Researcher: The binder covers a surface of helices, strands and connecting loops on a bacterial GCN5-related N-acetyltransferase. It is an antibody Fv, and I number each chain sequentially.

Target: MYIRIAIDDDLNALATLFDEYRMCLGRESNLKDCKAFIQARLFENDSVIFLAFKSDVPVGFIQLFPSYSTILLKPLWYFDDLFVLEDYRGSGIATALVAKAKELADEAQVVAVRRDNIEGEGFLLI

Starting design: VH: QVQLQQPGSELVRPGASVKLSCKASGYNFGSRTMHWVKQRPGQGLEWIGNILIWKGIINYNEKFKRKATLTVDTSSNTAYMELSSLTSEDSAVYFCTVGLLAYWGQGTSVTVSS VL: DVVMTQTPLSLPVSLGDQASISCRSSQSTESLGGIIQIHWYLQKPGQSPKLLIYKISNRFSGVPDRFSGSGSGTDFTLKISRVEAEDLGVYFCSQSTLISHTFGGGTKLEIK

The predicted pose of the binder on its target:
Amino acid sequence: MYIRIAIDDDLNALATLFDEYRMCLGRESNLKDCKAFIQARLFENDSVIFLAFKSDVPVGFIQLFPSYSTILLKPLWYFDDLFVLEDYRGSGIATALVAKAKELADEAQVVAVRRDNIEGEGFLLI
Amino acid sequence: QVQLQQPGSELVRPGASVKLSCKASGYNFGSRTMHWVKQRPGQGLEWIGNILIWKGIINYNEKFKRKATLTVDTSSNTAYMELSSLTSEDSAVYFCTVGLLAYWGQGTSVTVSS
Amino acid sequence: DVVMTQTPLSLPVSLGDQASISCRSSQSTESLGGIIQIHWYLQKPGQSPKLLIYKISNRFSGVPDRFSGSGSGTDFTLKISRVEAEDLGVYFCSQSTLISHTFGGGTKLEIK
């Protein structure tokens, strides 16, 4: 298993994973809009996406966004988008993706949190 | 074609506030990050902050956190920046910019004068 | 805070000369797992800045191939192989992360 930051050449792989993620959440497939969204994220560098591979096959991702903590009055990084293909779940890929996100946040000296979905916005420290 | 339309100038008094507009066209406004940049002679370009519109996330340069307030109106494809408690140090050209700071408005020249 | 230092502050040239502008970052682009990116902008007199080079060496759409960017670590260079009149103006480097953008002080490319 190998994890790295996604690059421009990963557009098609990421768009496919994002489309699968959205479908698991009950949305209809829309690969065209997923490509457009991911292309903007990769070009504009307004988020970080880690891409996980098994045997050179992309199998999951985590997406981090910059935000601001009202409680701490300082910058933080958060995610609420974490996905692993169903056939690859239960093998530690999601845990490894979260660990990479925390490692990057620690190096940047910011707090990394998971967005809490209860009644909208909230955060859990990771 | 990406276009960002800004008014050319604003003359304001010390201690007042001003709300600068940036009307966007030619792209999906809600899916791109909008940035604001200040330019004074001798200090070059300063990034003020951005809005990730689709997430509703606003980030500020710490220097501008108590000076600038960023908002958007998605129904009119317009971004706004309000500058408060104006002083002569706020006299500058203010740009909106999108797409990795690739597409820029023409800038609004703010003059703070008694 | 990240500091971007550009040299020279002024670069007088004759048309057709090669020009080289340097930018040094106080923070290595090899830190933070690759989220730190370096870009170059040109601001012509009376105009808004325009993106020339993004992510160290990629030419933005419509930028002539006489512009090239290079560098690693803390040291980055913009080169113009043959200066044309439309290239005159102030060049800015910048460093971006997820939460900030920082510009260099600018280099004025002007006729001797």

How do they meet?

Modeller: Both antibody chains gather around the target's stretch from Ala40 to Val48. The heavy chain also reaches Phe37 and Phe65, and the light chain Trp77 and Glu107. Every structure and binding outcome here comes from prediction, with nothing measured. I call binder residues heavy or light, and the others belong to the target. Each mutant is compared with the template, the best design so far.

Researcher: Take heavy Ser31Ile with light Ile35Leu. The serine makes a backbone hydrogen bond to Arg41, while the isoleucine makes one to Asn45 and rests on Trp77.

Modeller: The calculation favors this mutant, which becomes the template. Both bonds survive, heavy Ile31 adds contact with Ala36 and Phe37, and light Leu35 reaches Val48 and Leu104 as well as Trp77. Covering more nonpolar surface probably helps, though the credit can't be divided.

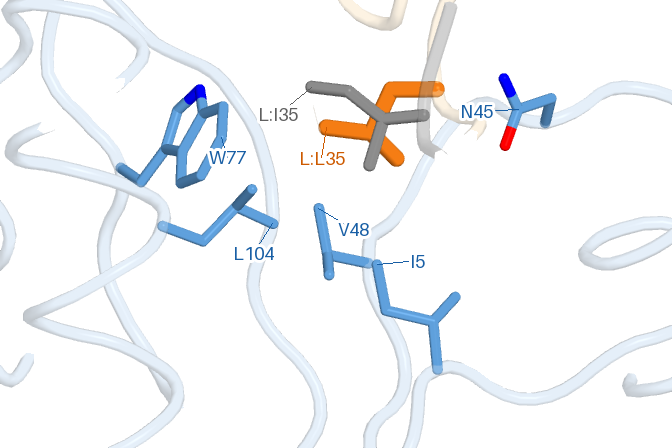
Light Ile35Leu near Asn45, Val48, Trp77 and Leu104, with the old side chain gray, the new one orange and target residues blue. Each close-up shows one of several predicted models, with close polar atoms joined by dashes; the text follows the consensus of the predictions, so the two can differ.

Researcher: What about light Gln37His and light Lys55Trp? The glutamine lies against Asn45. The lysine forms a salt bridge with Asp8 and a hydrogen bond to the Leu42 backbone.

Modeller: They are disfavored. The histidine gains a hydrogen bond to Asn45, but the tryptophan only grazes Phe43, and light Leu32 loses Glu107. Giving up a charged group that serves both an acid and a backbone carbonyl is the likely cost.

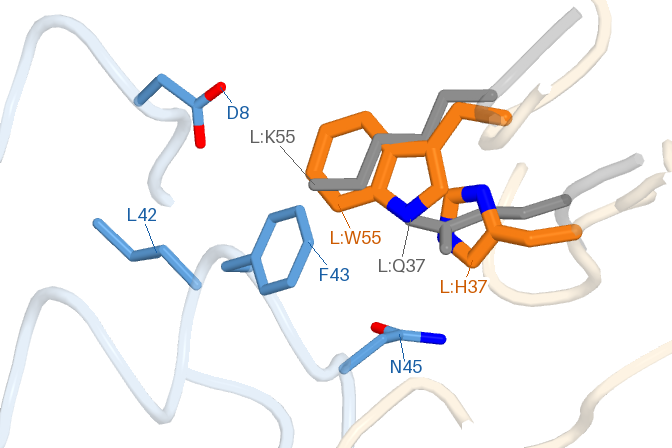
Light Lys55Trp and Gln37His, with Asp8, Leu42, Phe43 and Asn45.

Researcher: Heavy Trp54 lies against Phe37, Arg41, Asp46 and Phe65, and heavy Lys55 touches Phe65 and pairs with Asp80. Suppose we make Trp54Asn and Lys55His.

Modeller: The calculation strongly disfavors that. The asparagine has no lasting contact with the target, and the histidine touches Phe37 and Phe65 without a salt bridge. Losing the broad ring, the charge pair or both could explain it.

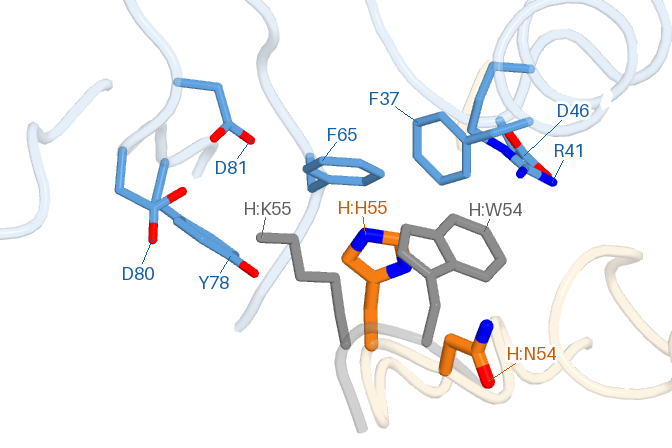
Heavy Trp54Asn and Lys55His, with Phe37, Arg41, Asp46, Phe65 and Asp80.

Researcher: And heavy Thr33Tyr with heavy Ile57Asn? The threonine hydrogen-bonds to Asp46 and, through backbone, to Glu44. The isoleucine contacts Phe65, Ser67 and Tyr78.

Modeller: This mutant is disfavored. The tyrosine leans on Asp46 with neither bond, and heavy Trp54 loses Arg41 and Asp46, which suggests crowding. The asparagine bonds to Tyr78 and the Pro66 backbone but leaves Phe65.

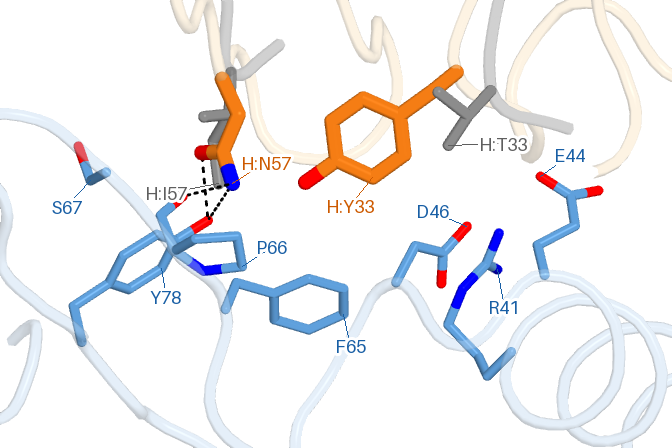
Heavy Thr33Tyr and Ile57Asn, with Glu44, Asp46, Phe65, Pro66 and Tyr78.

Researcher: Consider heavy Ile31Tyr and heavy Gly99Thr. The isoleucine has its Ala36, Phe37 and Arg41 contacts, while the glycine just brushes Phe43 and Glu44.

Modeller: The calculation has no real preference, so the template stays. The tyrosine reproduces the isoleucine's contacts, and the threonine settles against Phe43. The extra bulk seems to fit without adding much.

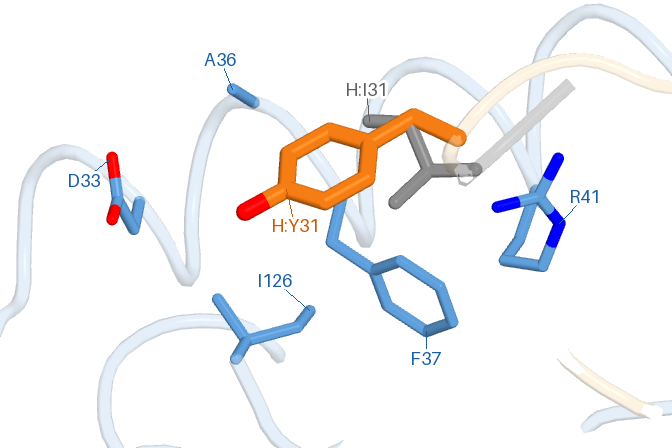
Heavy Ile31Tyr beside Ala36, Phe37 and Arg41.

Researcher: Heavy Arg32 touches Ala40 and forms a salt bridge with Glu44. What does Arg32His do alone?

Modeller: It is favored, and we carry it forward. The histidine sits against Glu44 and hydrogen-bonds to it in place of the salt bridge. A compact, less flexible side chain may suit this spot better than a long charged one.

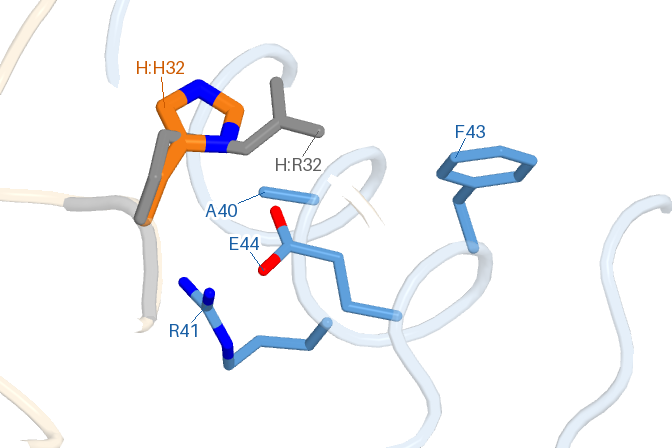
Heavy Arg32His, with Ala40, Arg41, Phe43 and Glu44.

Researcher: How about light Ser31Ala, where the serine only skims Glu107?

Modeller: The prediction is about level, and the serine stays. Alanine is just as peripheral, so the hydroxyl apparently contributes little.

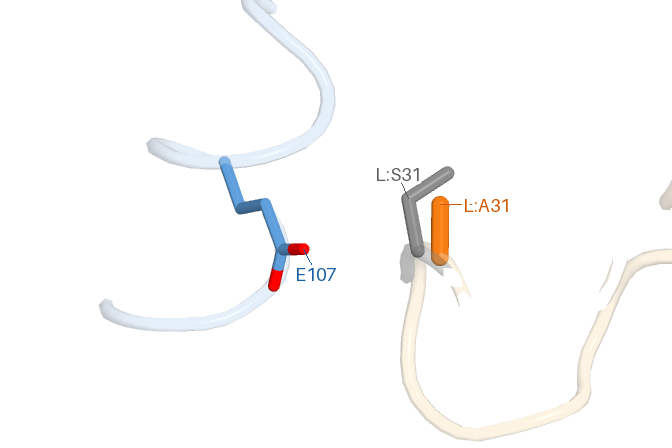
Light Ser31Ala near Glu107.

Researcher: Take heavy Gly99Arg with light Ile99Thr. The glycine is at the fringe of Phe43 and Glu44, and the isoleucine rests on Pro66.

Modeller: The calculation favors the pair, making this the template. The direct contacts don't explain why, since the arginine stays at the fringe and the threonine still rests on Pro66. Elsewhere, light Lys55 gains a bond to the Phe43 backbone and heavy Ile57 trades Ser67 for Pro66, while heavy Lys55 loses a salt bridge with Asp81. The binder may have shifted slightly.

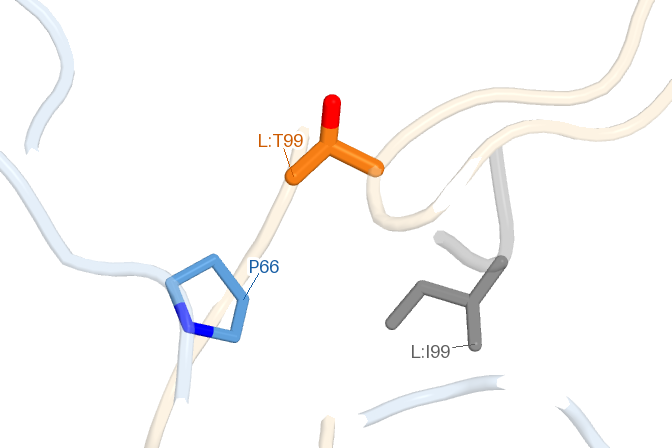
Light Ile99Thr beside Pro66, with the old binder laid onto the new pose.

Researcher: Suppose heavy Thr33Tyr comes with light Leu98Asn. The threonine bonds to Glu44 and Asp46, and the leucine nestles among Asp46, Ser47, Val48, Pro66 and Trp77.

Modeller: That is heavily disfavored, and the prediction can't place the binder reliably, so I have no contacts to describe. The earlier mutant with this tyrosine still had a defined pose. That casts suspicion on putting a small polar group in the leucine's largely nonpolar niche, but doesn't isolate it.

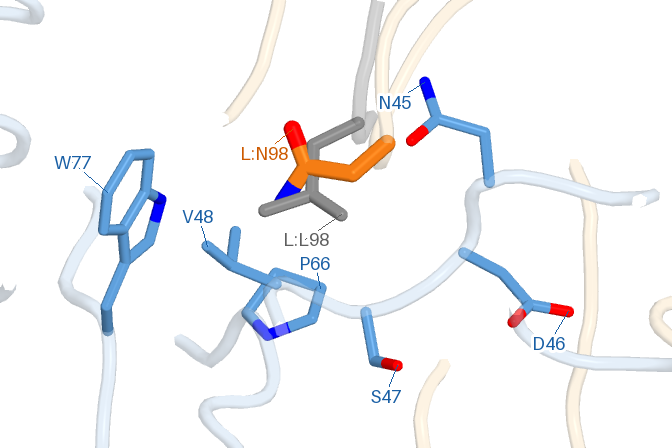
Light Leu98Asn laid onto the earlier design's pose, with Asp46, Val48, Pro66 and Trp77.

Researcher: What if that same leucine changes by light Leu98Met, alongside light Tyr54Phe, where the tyrosine lies on Phe43?

Modeller: Neither favored nor disfavored, so the template stands. Methionine keeps the leucine's neighbors, and phenylalanine keeps Phe43. A flexible nonpolar chain seems sufficient at the first site, and a ring without a hydroxyl at the second.

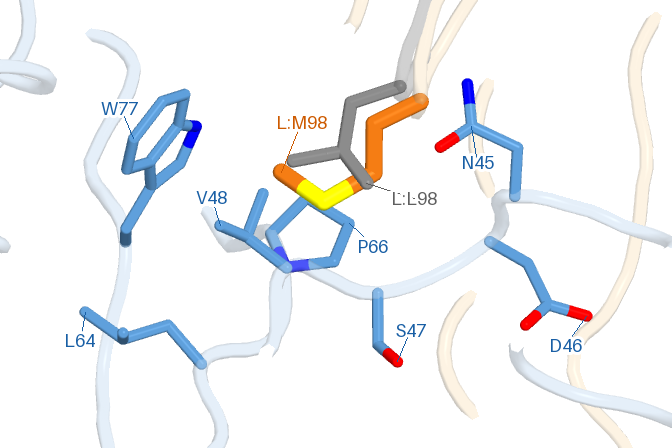
Light Leu98Met among Asp46, Ser47, Val48, Pro66 and Trp77.

Researcher: And heavy His32Lys with light Leu98Tyr? The histidine touches Ala40 and bonds to Glu44, and the leucine occupies its niche by Val48 and Trp77.

Modeller: This one is disfavored by a wide margin. The lysine keeps Ala40 but fails to engage Glu44, which heavy Leu100 also loses. The tyrosine retains the leucine's contacts and adds a hydrogen bond to Trp77. Weaker contact with Glu44 or an awkwardly large ring might be responsible.

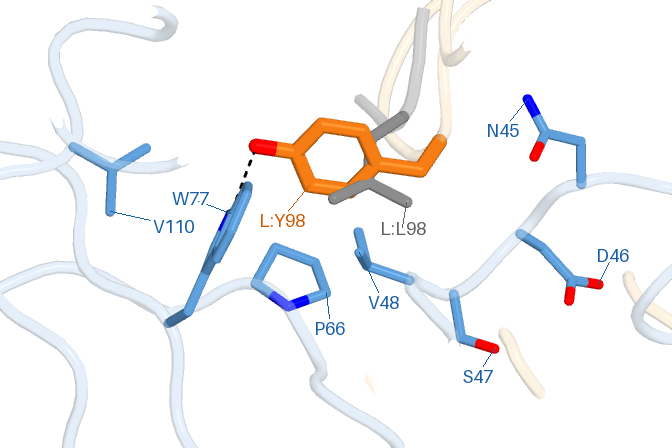
Light Leu98Tyr, with Asp46, Val48, Pro66 and Trp77.

Researcher: Heavy Ile31 covers Ala36 and Phe37 and has its backbone bond to Arg41. What happens with Ile31Thr?

Modeller: The calculation is indifferent, and we keep isoleucine. Threonine holds Phe37 and the backbone bond but lets go of Ala36, so that contact looks dispensable.

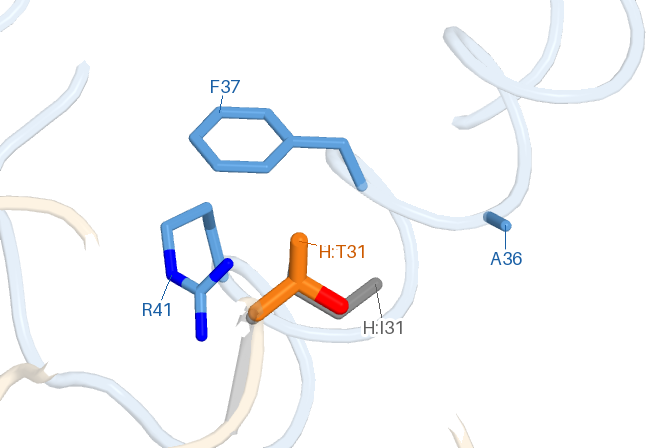
Heavy Ile31Thr beside Ala36, Phe37 and Arg41.

Researcher: Consider heavy His32Asn with heavy Trp54Tyr. The histidine meets Ala40 and Glu44, and the tryptophan spans Phe37, Arg41, Asp46 and Phe65.

Modeller: It comes out roughly even, leaving the template unchanged. The tyrosine keeps the tryptophan's contacts and adds hydrogen bonds to Arg41 and Asp46. The asparagine drops Glu44, and heavy Thr33 loses its backbone bond there, but heavy His35 picks up a bond to that glutamate. Gains and losses may cancel.

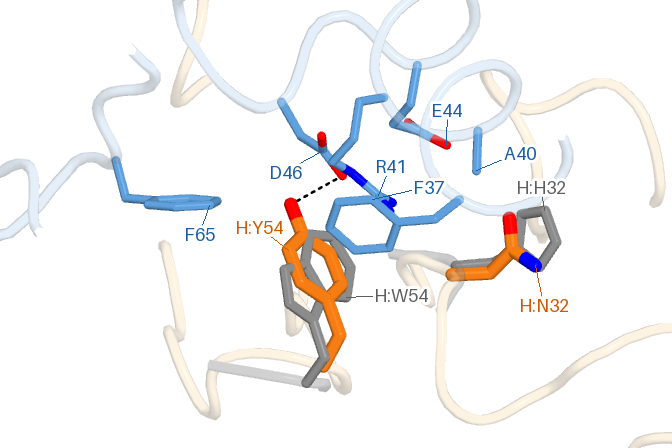
Heavy His32Asn and Trp54Tyr, with Phe37, Ala40, Arg41, Glu44, Asp46 and Phe65.

Researcher: What about heavy Thr33Ile and heavy Lys55Tyr? The threonine bonds to Glu44 and Asp46. The lysine touches Phe65 and pairs with Asp80, though it sits near the like charge of Arg115.

Modeller: The calculation sharply disfavors them. The isoleucine keeps the backbone bond to Glu44 but has no hydroxyl to offer Asp46. The tyrosine keeps Phe65 without the salt bridge, and heavy Leu52 and heavy Ile57 both come off Phe65. Leaving two aspartates without these partners probably outweighs any relief from repulsion.

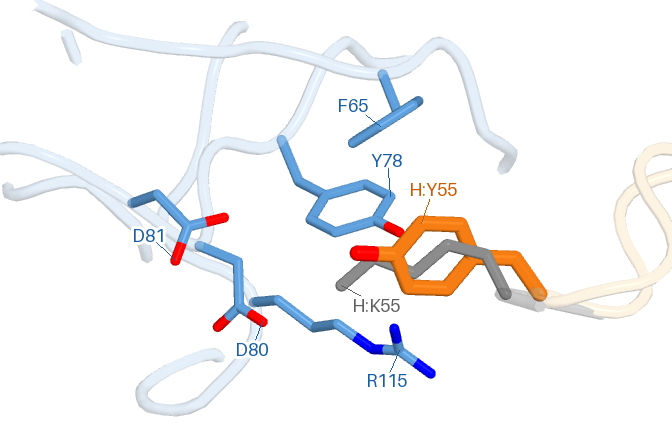
Heavy Lys55Tyr, with Phe65, Asp80 and Arg115.

Researcher: Take heavy Ile31Asn with light Leu98Arg. The isoleucine lies on Ala36 and Phe37, and the leucine against Asp46, Ser47, Val48, Pro66 and Trp77.

Modeller: That mutant is disfavored. The asparagine retains only the backbone bond to Arg41. The arginine bonds to Asn45 and the Ser47 backbone but leaves Pro66, and light Leu32 loses its bond to Glu107. The new polar contacts apparently don't repay what is lost.

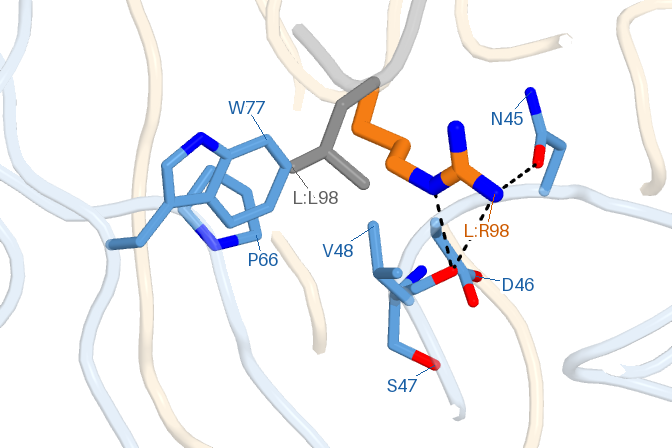
Light Leu98Arg, with Asn45, Ser47, Val48, Pro66 and Trp77.

Researcher: And light Ser31Ile, at the serine that skims Glu107?

Modeller: The calculation leans neither way, and the template stays. Isoleucine hardly reaches Glu107 either, so this position appears to lie outside the working interface.

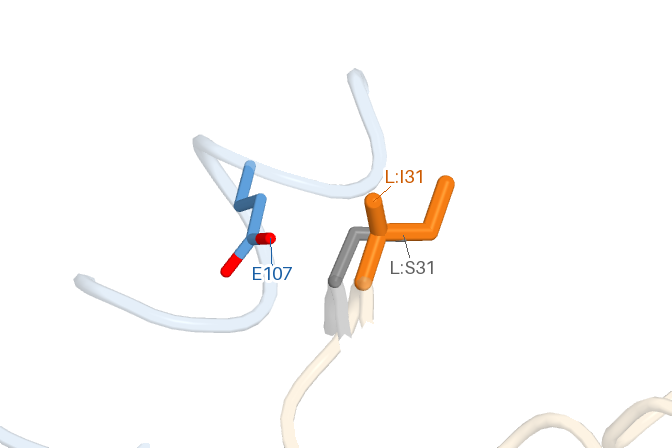
Light Ser31Ile near Glu107.

Researcher: Which design is best overall?

Modeller: The one carrying heavy Ser31Ile, Arg32His and Gly99Arg, with light Ile35Leu and Ile99Thr. The calculation strongly favors it over the start, and its interface is confidently predicted.

Final design: VH: QVQLQQPGSELVRPGASVKLSCKASGYNFGIHTMHWVKQRPGQGLEWIGNILIWKGIINYNEKFKRKATLTVDTSSNTAYMELSSLTSEDSAVYFCTVRLLAYWGQGTSVTVSS VL: DVVMTQTPLSLPVSLGDQASISCRSSQSTESLGGLIQIHWYLQKPGQSPKLLIYKISNRFSGVPDRFSGSGSGTDFTLKISRVEAEDLGVYFCSQSTLTSHTFGGGTKLEIK

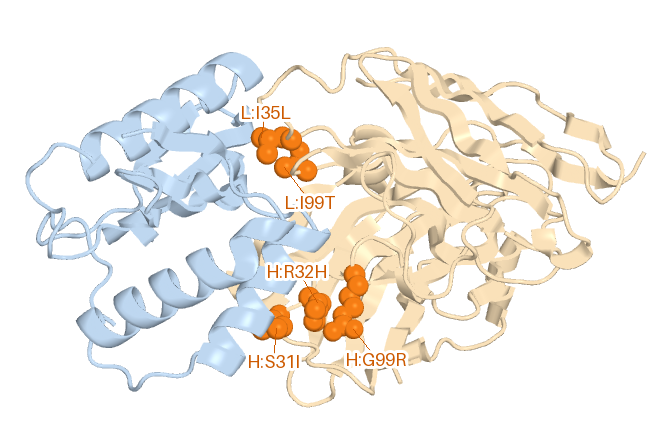
The final complex, with the target pale blue, the binder pale orange and side chains that differ from the start as orange spheres.

Researcher: So what does this target want from a binder?

Modeller: The predictions favor nonpolar cover combined with well-placed partners for its acids, although most mutations came in pairs, so individual roles are inferred. The cover comes from an aromatic at heavy 54 against Phe37 and Phe65, leucine at light 35 by Val48, Trp77 and Leu104, and leucine or methionine at light 98. Heavy Leu100 and an aromatic at light 54 meet Phe43.

For the acids, the predictions favor histidine over arginine at heavy 32 by Glu44, a small hydroxyl-bearing threonine at heavy 33 for Asp46, and lysines at heavy 55 and light 55 for Asp80 and Asp8. Heavy 31 accepts isoleucine, threonine or tyrosine, all touching Phe37, and light 31 seems to matter little.

They argue against enlarging heavy 33, replacing either lysine with a ring, shrinking heavy 54 to asparagine, or putting polar or bulky residues at light 98. Several disfavored mutants gain hydrogen bonds, so a new bond is a poor reason to give up existing packing or a salt bridge.